Scientist: Let's start with the two chains. The target is the N-terminal domain of an ATP synthase F1 delta/epsilon subunit from Micrococcales, part of the enzyme's rotating stalk.
Target sequence: MSTLEVTFVTSDRTVWTGQAAQVVVPAADGSMGILPRMQPTLAVLGEGAVRITGEDGTVSERTVHGGFVSVDSDIVTIGVDDAELVESAR
The starting design is a 93-residue minibinder.
Starting sequence: SLPRPPLGLDFDGPPQIRRFRILRPPTRRELRILRRTIGNFIRVPYREYLAENGIVVELDDIDVDVDIEEDDEAGTVTLTFRVDGHVLTLILQ
How does it sit?

Colleague: Mostly through its first strand and first helix. In the strand, Phe20 lies against the target's Pro40, Thr41, Leu42 and Ser70, while Arg21 rests on Gln39 and makes backbone-to-backbone hydrogen bonds with Pro40 and Leu42. Along the helix, Glu30, Ile33 and Leu34 cover Val44, and Ile33 also meets Gly66 and Gly67. Arg36 forms a salt bridge with Asp81, Thr37 sits over Gly67, Phe68 and Val80, and Phe41 fills a greasy patch of Val9, Phe68 and Thr77. Asn40 and Arg43 reach Ser11. Outside those elements, Leu59 touches Asp12 and Leu92 touches Leu42. Both the structures and the effects we discuss are computed: plausible, but never checked by experiment.

Scientist: Take serine in place of Leu23, in a binder loop. The leucine only grazes the target's Met32. What does the smaller, polar side chain do?

Colleague: It is predicted to be harmless; the complex is about as stable as before, so the starting design remains the working design. Ser23 grazes Asp29 instead, and Arg21 picks up a hydrogen bond to Gln39. Leu23 probably had little contact to lose.

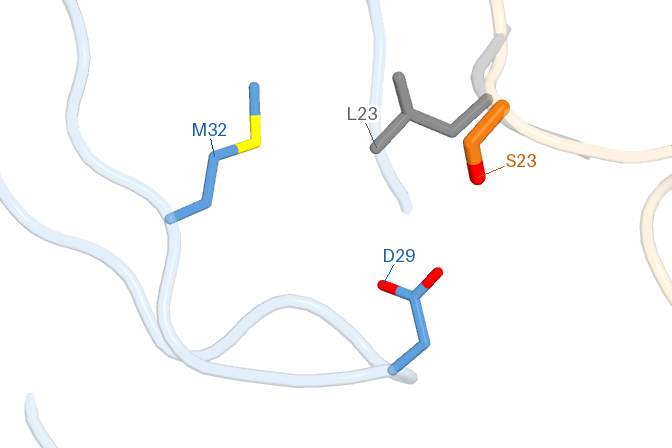
Serine in place of Leu23, with the old side chain gray, the new one orange, and the target's Asp29 and Met32 blue. Here and below, any dashes link polar atoms that lie close in one sampled model; the description keeps to bonds found in a majority of the models.

Scientist: Now a bulkier ring: tryptophan in place of Phe20, the strand residue lying on Pro40, Thr41, Leu42 and Ser70.

Colleague: This mutation is predicted to destabilize the complex, so Phe20 stays. Trp20 keeps all four of those neighbors and adds Asp72, so contact count doesn't explain the loss. Perhaps the larger ring fits less comfortably in a space that suits phenylalanine.

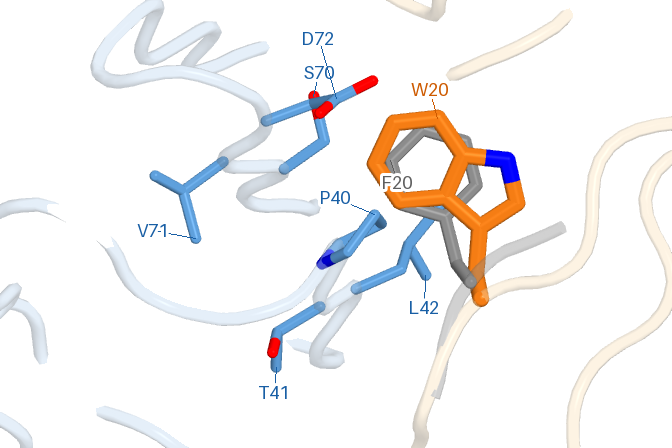
Tryptophan in place of Phe20, shown with the target's Pro40, Thr41, Leu42, Ser70, Val71 and Asp72.

Scientist: Back at the loop, what about proline in place of Leu23, which has only that faint touch on Met32?

Colleague: The modelled interaction holds steady, neither stronger nor weaker, and the working design is unchanged. Pro23 settles against the target's Ala43, but Leu59 loses its contact with Asp12. One small gain and one small loss may simply offset each other.

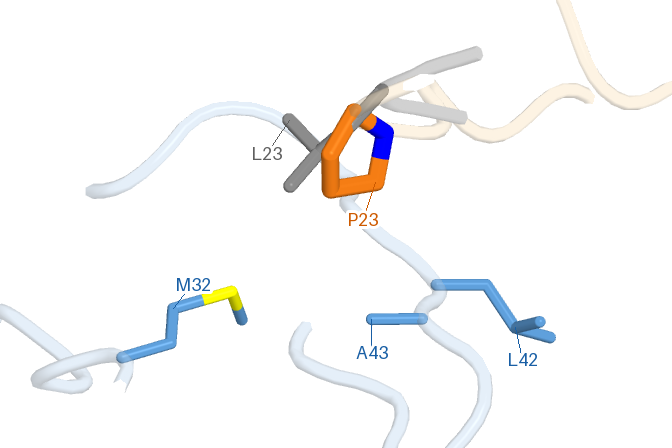
Proline in place of Leu23, shown with the target's Met32, Leu42 and Ala43.

Scientist: Two mutations together: glutamine in place of Phe20, and valine in place of Leu34. Phe20 has its four neighbors, and Leu34, on the helix, covers Leu42 and Val44.

Colleague: The pair is predicted to be harmful and isn't kept. Gln20 still touches Pro40, Thr41 and Leu42, and its side chain hydrogen-bonds to Ser70 and to the backbone of Val71. Val34 keeps Val44 but gives up Leu42. Elsewhere, Phe41 gains Thr7 and Ile33 loses Val44. Less nonpolar surface is buried at both positions, which may outweigh the new hydrogen bonds, though the two effects can't be separated.

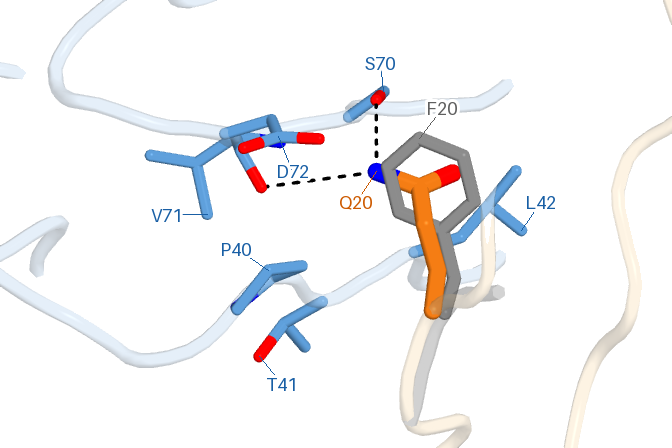
Glutamine in place of Phe20, shown with the target's Pro40, Thr41, Leu42, Ser70, Val71 and Asp72.

Scientist: Then tyrosine in place of Phe41, the helix residue on Val9, Phe68 and Thr77. That adds one hydroxyl to the ring.

Colleague: No real change is predicted, and Phe41 remains in the working design. Tyr41 touches the same three target residues and gains no hydrogen bond to them. The shared aromatic ring likely does the work in both versions.

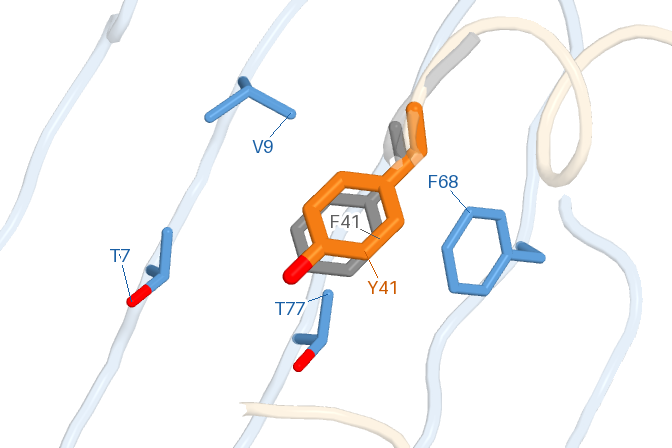
Tyrosine in place of Phe41, shown with the target's Thr7, Val9, Phe68 and Thr77.

Scientist: Something more drastic: glycine in place of Arg21. That removes the whole side chain from Gln39, on a residue whose backbone also bonds with Pro40 and Leu42.

Colleague: Even so, the mutation is predicted to be harmless, though it brings no gain and isn't adopted. The contact with Gln39 goes, while both backbone pairings survive. That suggests the backbone matters more here than the arginine side chain.

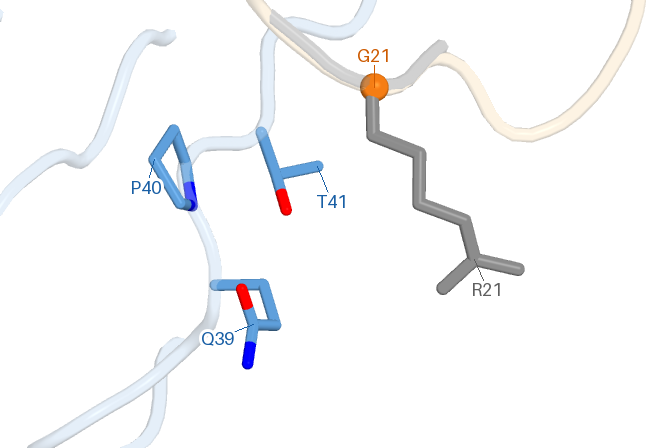
Glycine in place of Arg21, shown with the target's Gln39, Pro40 and Thr41.

Scientist: Another pair, near the end of the helix: proline in place of Arg43, and isoleucine in place of Val44. The arginine side chain hydrogen-bonds to the backbone of Ser11; the valine has no lasting contact.

Colleague: Together they leave the predicted stability roughly where it was, so neither is carried forward. Pro43 touches nothing on the target, and Ile44 now reaches Val9. A lost polar contact and a gained nonpolar one could balance, but the pair doesn't show what either does alone.

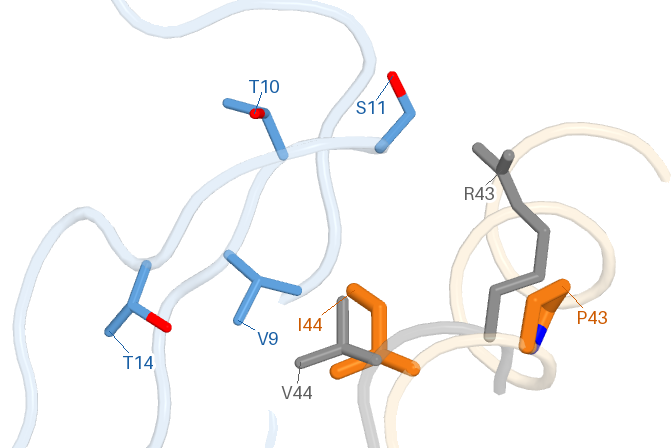
Proline in place of Arg43 and isoleucine in place of Val44, shown with the target's Val9, Thr10, Ser11 and Thr14.

Scientist: What about methionine in place of Arg4, in the N-terminal loop? The arginine lightly brushes Asp72, Ser73 and Ile75.

Colleague: The modelled interaction is essentially the same, and Arg4 stays. Met4 rests more firmly on Ile75, a sensible nonpolar match, and the binder's Arg18 forms a salt bridge with Asp72. Neither gain translates into a predicted improvement.

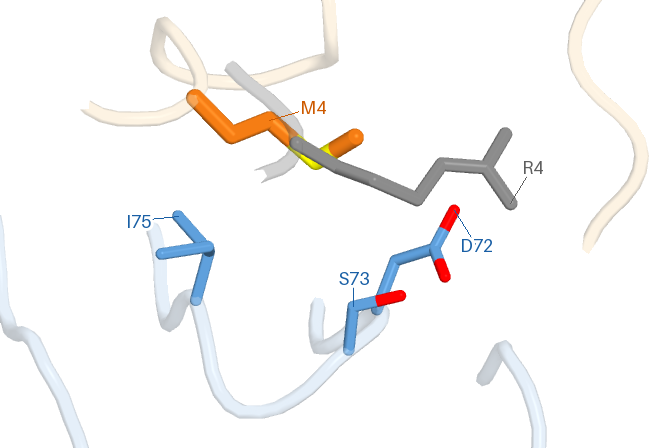
Methionine in place of Arg4, shown with the target's Asp72, Ser73 and Ile75.

Scientist: Mid-helix, phenylalanine in place of Thr37. The threonine sits on Gly67, Phe68 and Val80, so a large ring might cover more of that surface.

Colleague: It does cover more, yet it is predicted to destabilize the complex severely, and it is rejected. Phe37 touches Gly66, Gly67, Phe68, Val80 and Asp81, while neighboring Arg36 no longer lies against Asp81. The ring is probably too big for this spot.

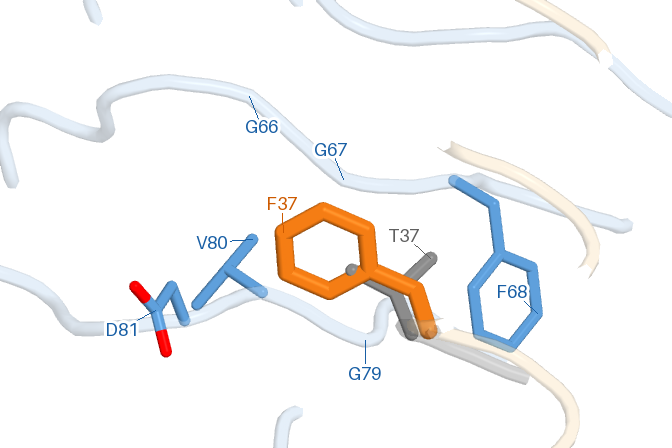
Phenylalanine in place of Thr37, shown with the target's Gly66, Gly67, Phe68, Gly79, Val80 and Asp81.

Scientist: Next, methionine in place of Leu90, on the binder's fourth strand, where the leucine just reaches Leu42.

Colleague: Harmless, by the prediction, and not adopted. Met90 has the same faint contact with Leu42. Both side chains are nonpolar and similar in size, so little changes.

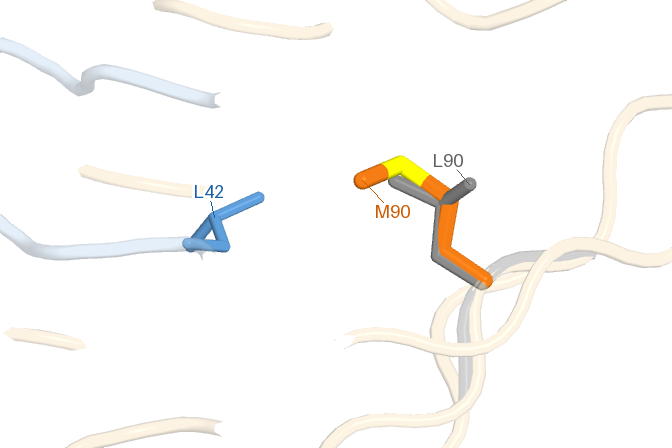
Methionine in place of Leu90, shown with the target's Leu42.

Scientist: And leucine in place of Arg19, at the first strand? This swaps a charge for a greasy side chain, though the arginine only skims Pro40.

Colleague: The complex is predicted to be neither stabilized nor destabilized, and the working design keeps Arg19. Leu19 skims Pro40 in the same way. With so little contact, the charge seems to count for little.

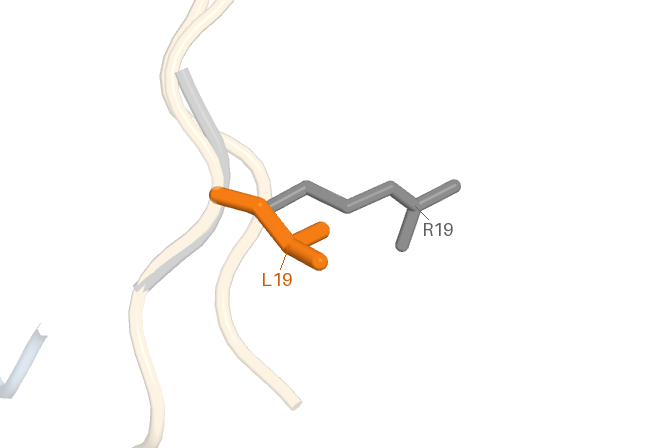
Leucine in place of Arg19, with no target residue close enough to be drawn.

Scientist: Two aromatics at once: tyrosine in place of Glu30, and phenylalanine in place of Leu90. Glu30 lies on Val44 from the helix; Leu90 has its slight touch on Leu42.

Colleague: The modelled interaction gets weaker, so both are dropped. Tyr30 stays on Val44 and its side chain hydrogen-bonds to that residue's backbone; Phe90 still only grazes Leu42. Salt bridges appear from Arg4 to Glu5 and from Arg18 to Asp72, and Arg24 reaches Asp29. Against that, Ile33 loses Gly67, Arg36 its packing on Asp81, and Thr37 loses Val80. The added bulk may disturb the helix's fit, but the pair doesn't reveal which ring is responsible.

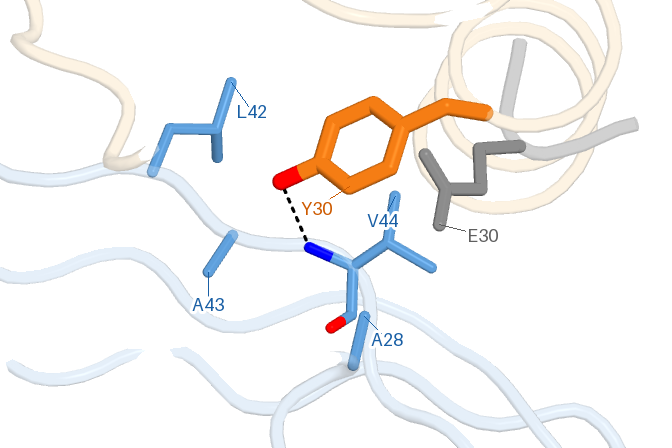
Tyrosine in place of Glu30, shown with the target's Ala28, Leu42, Ala43 and Val44.

Scientist: Return to the helix's far end, with tyrosine in place of Val44. The valine has no steady partner on the target.

Colleague: This one is predicted to stabilize the complex, and Tyr44 enters the working design. Its ring lies on Val9 and Arg13, and its side chain hydrogen-bonds to the backbone of Thr10, Asp12 and Arg13. A side chain that is both aromatic and polar plausibly suits this mixed surface, where valine found nothing to hold.

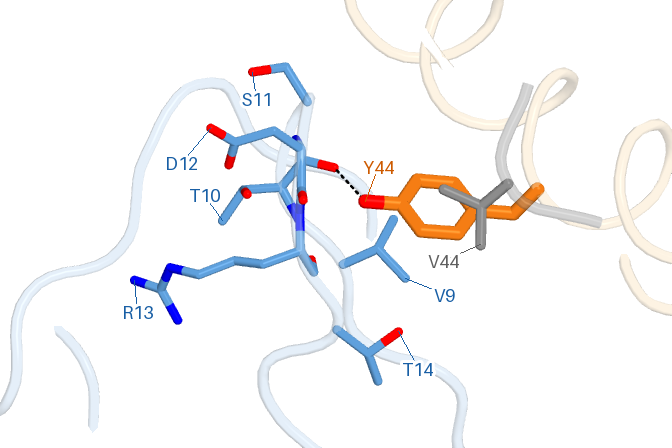
Tyrosine in place of Val44, shown with the target's Val9, Thr10, Ser11, Asp12, Arg13 and Thr14.

Scientist: With Tyr44 in place, does proline in place of Leu23 behave differently? The leucine now has no steady target contact at all.

Colleague: It is again predicted to make no real difference, so Leu23 stays. Pro23 lies against Ala43, as before. Arg4 forms a salt bridge with Glu5 but leaves Ser73. This loop position still appears to have little influence.

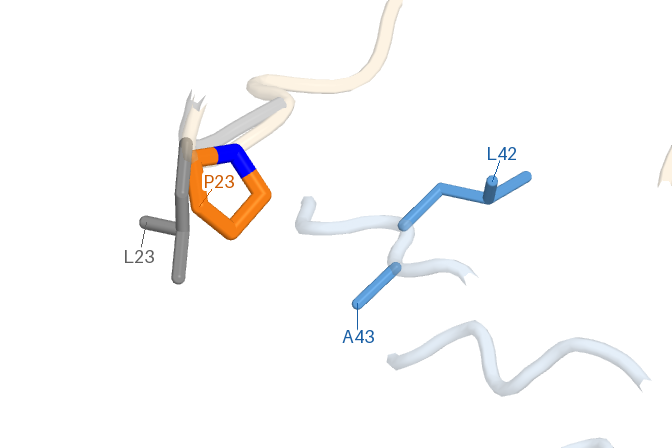
Proline in place of Leu23 in the updated working design, shown with the target's Leu42 and Ala43.

Scientist: Now serine in place of Pro3 together with methionine in place of Pro45. Pro3, in the N-terminal loop, slightly touches Glu5; Pro45, on the helix just past Tyr44, touches nothing.

Colleague: Together they are predicted to be helpful, and both join Tyr44 in the working design. Curiously, neither new side chain has a steady target contact. The gains are nearby: Pro6 meets Thr7, and Leu7 meets Phe68 and makes a hydrogen bond from its backbone to Thr77. Ile33 loses Gly66, Thr37 loses Val80, and Arg43 loses its bond to Ser11. Replacing prolines may let the binder's backbone settle differently, but the credit can't be divided between the two.

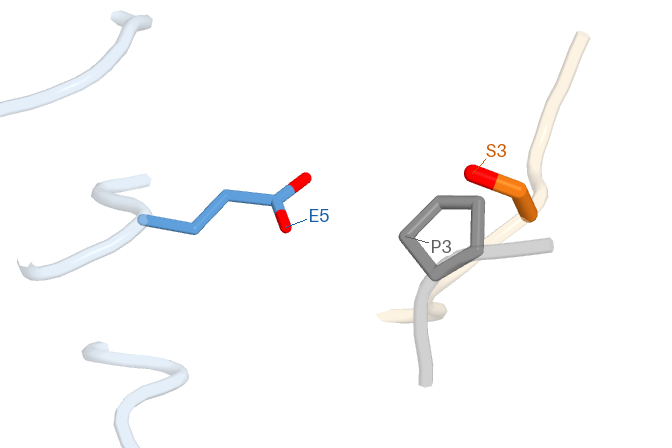
Serine in place of Pro3, shown with the target's Glu5.

Scientist: Try serine in place of Thr37, then. The threonine now rests only on Gly67.

Colleague: That is predicted to be harmless, without any benefit, so the threonine stays. Ser37 keeps the contact with Gly67. It is small and polar like threonine, which probably explains why it is tolerated.

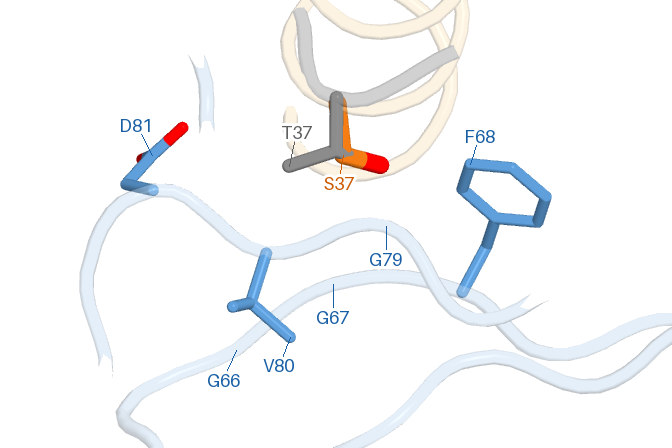
Serine in place of Thr37, shown with the target's Gly66, Gly67, Phe68, Gly79, Val80 and Asp81.

Scientist: And glutamine in place of Glu30 with leucine in place of Ile38? Glu30 lies on Val44, and Ile38 on Phe68.

Colleague: The modelled interaction stays level, and neither is adopted. Gln30 keeps Val44 and Leu38 keeps Phe68, while Ile33 regains Gly66 and Thr37 regains Val80. Both swaps preserve approximate size, so a flat result is reasonable; it also hints that the charge on Glu30 isn't essential.

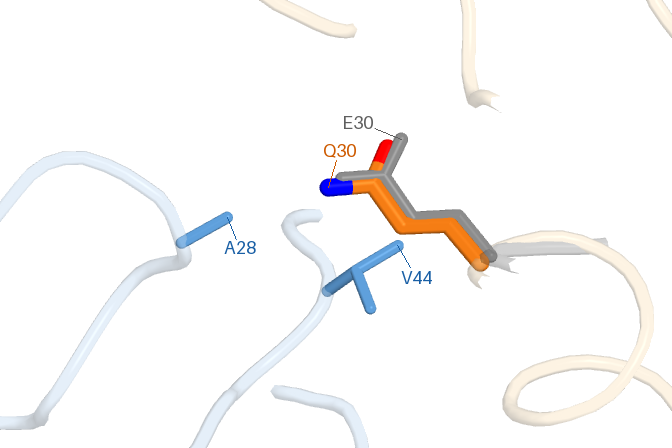
Glutamine in place of Glu30, shown with the target's Ala28 and Val44.

Scientist: So where does the working design end up?

Colleague: It carries three mutations: serine at 3, tyrosine at 44 and methionine at 45. It is the best of all these designs, and its complex is predicted to be far more stable than the starting one.
Final sequence: SLSRPPLGLDFDGPPQIRRFRILRPPTRRELRILRRTIGNFIRYMYREYLAENGIVVELDDIDVDVDIEEDDEAGTVTLTFRVDGHVLTLILQ
In its model, Tyr44 touches Val9, Ser11, Asp12 and Arg13, and hydrogen-bonds to both the side chain and the backbone of Thr14. Those bonding partners differ from the earlier model, so the exact pattern is uncertain.

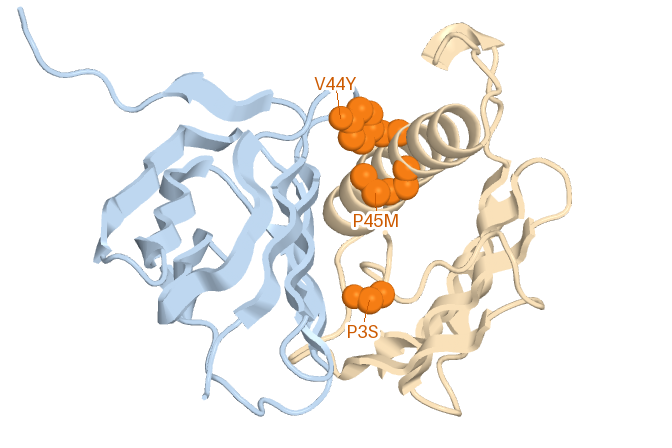
The whole final complex, with the target pale blue, the binder pale orange, and the side chains that differ from the start as orange spheres.

Scientist: What does this target want from a binder, then?

Colleague: The predictions favor a strand that pairs with the target's backbone at Pro40 and Leu42, and a helix laid across Val44, Gly67, Phe68 and Val9. At 20, they favor phenylalanine: tryptophan is harmful, and so is glutamine, though that came with a change at 34. At 37, keep the side chain small; serine is tolerated, phenylalanine strongly disfavored. At 41, an aromatic ring works with or without a hydroxyl.

At 44, tyrosine is the clearest single gain, using both its ring and its polar group near residues 9 to 14. Isoleucine there, tested alongside proline at 43, shows no benefit. At 30, glutamine looks acceptable, while tyrosine is suspect, since it was only tried with phenylalanine at 90.

Positions 4, 19, 21 and 23 tolerate the swaps tried, so they offer little leverage. The prolines at 3 and 45 are worth replacing as a pair, for reasons the contacts don't settle. Ile33 and the Arg36 salt bridge with Asp81 look useful, but no mutation tests them.

Above all, avoid judging a mutation by how much it touches: the larger rings at 20 and 37 gain contacts and still weaken the modelled interaction.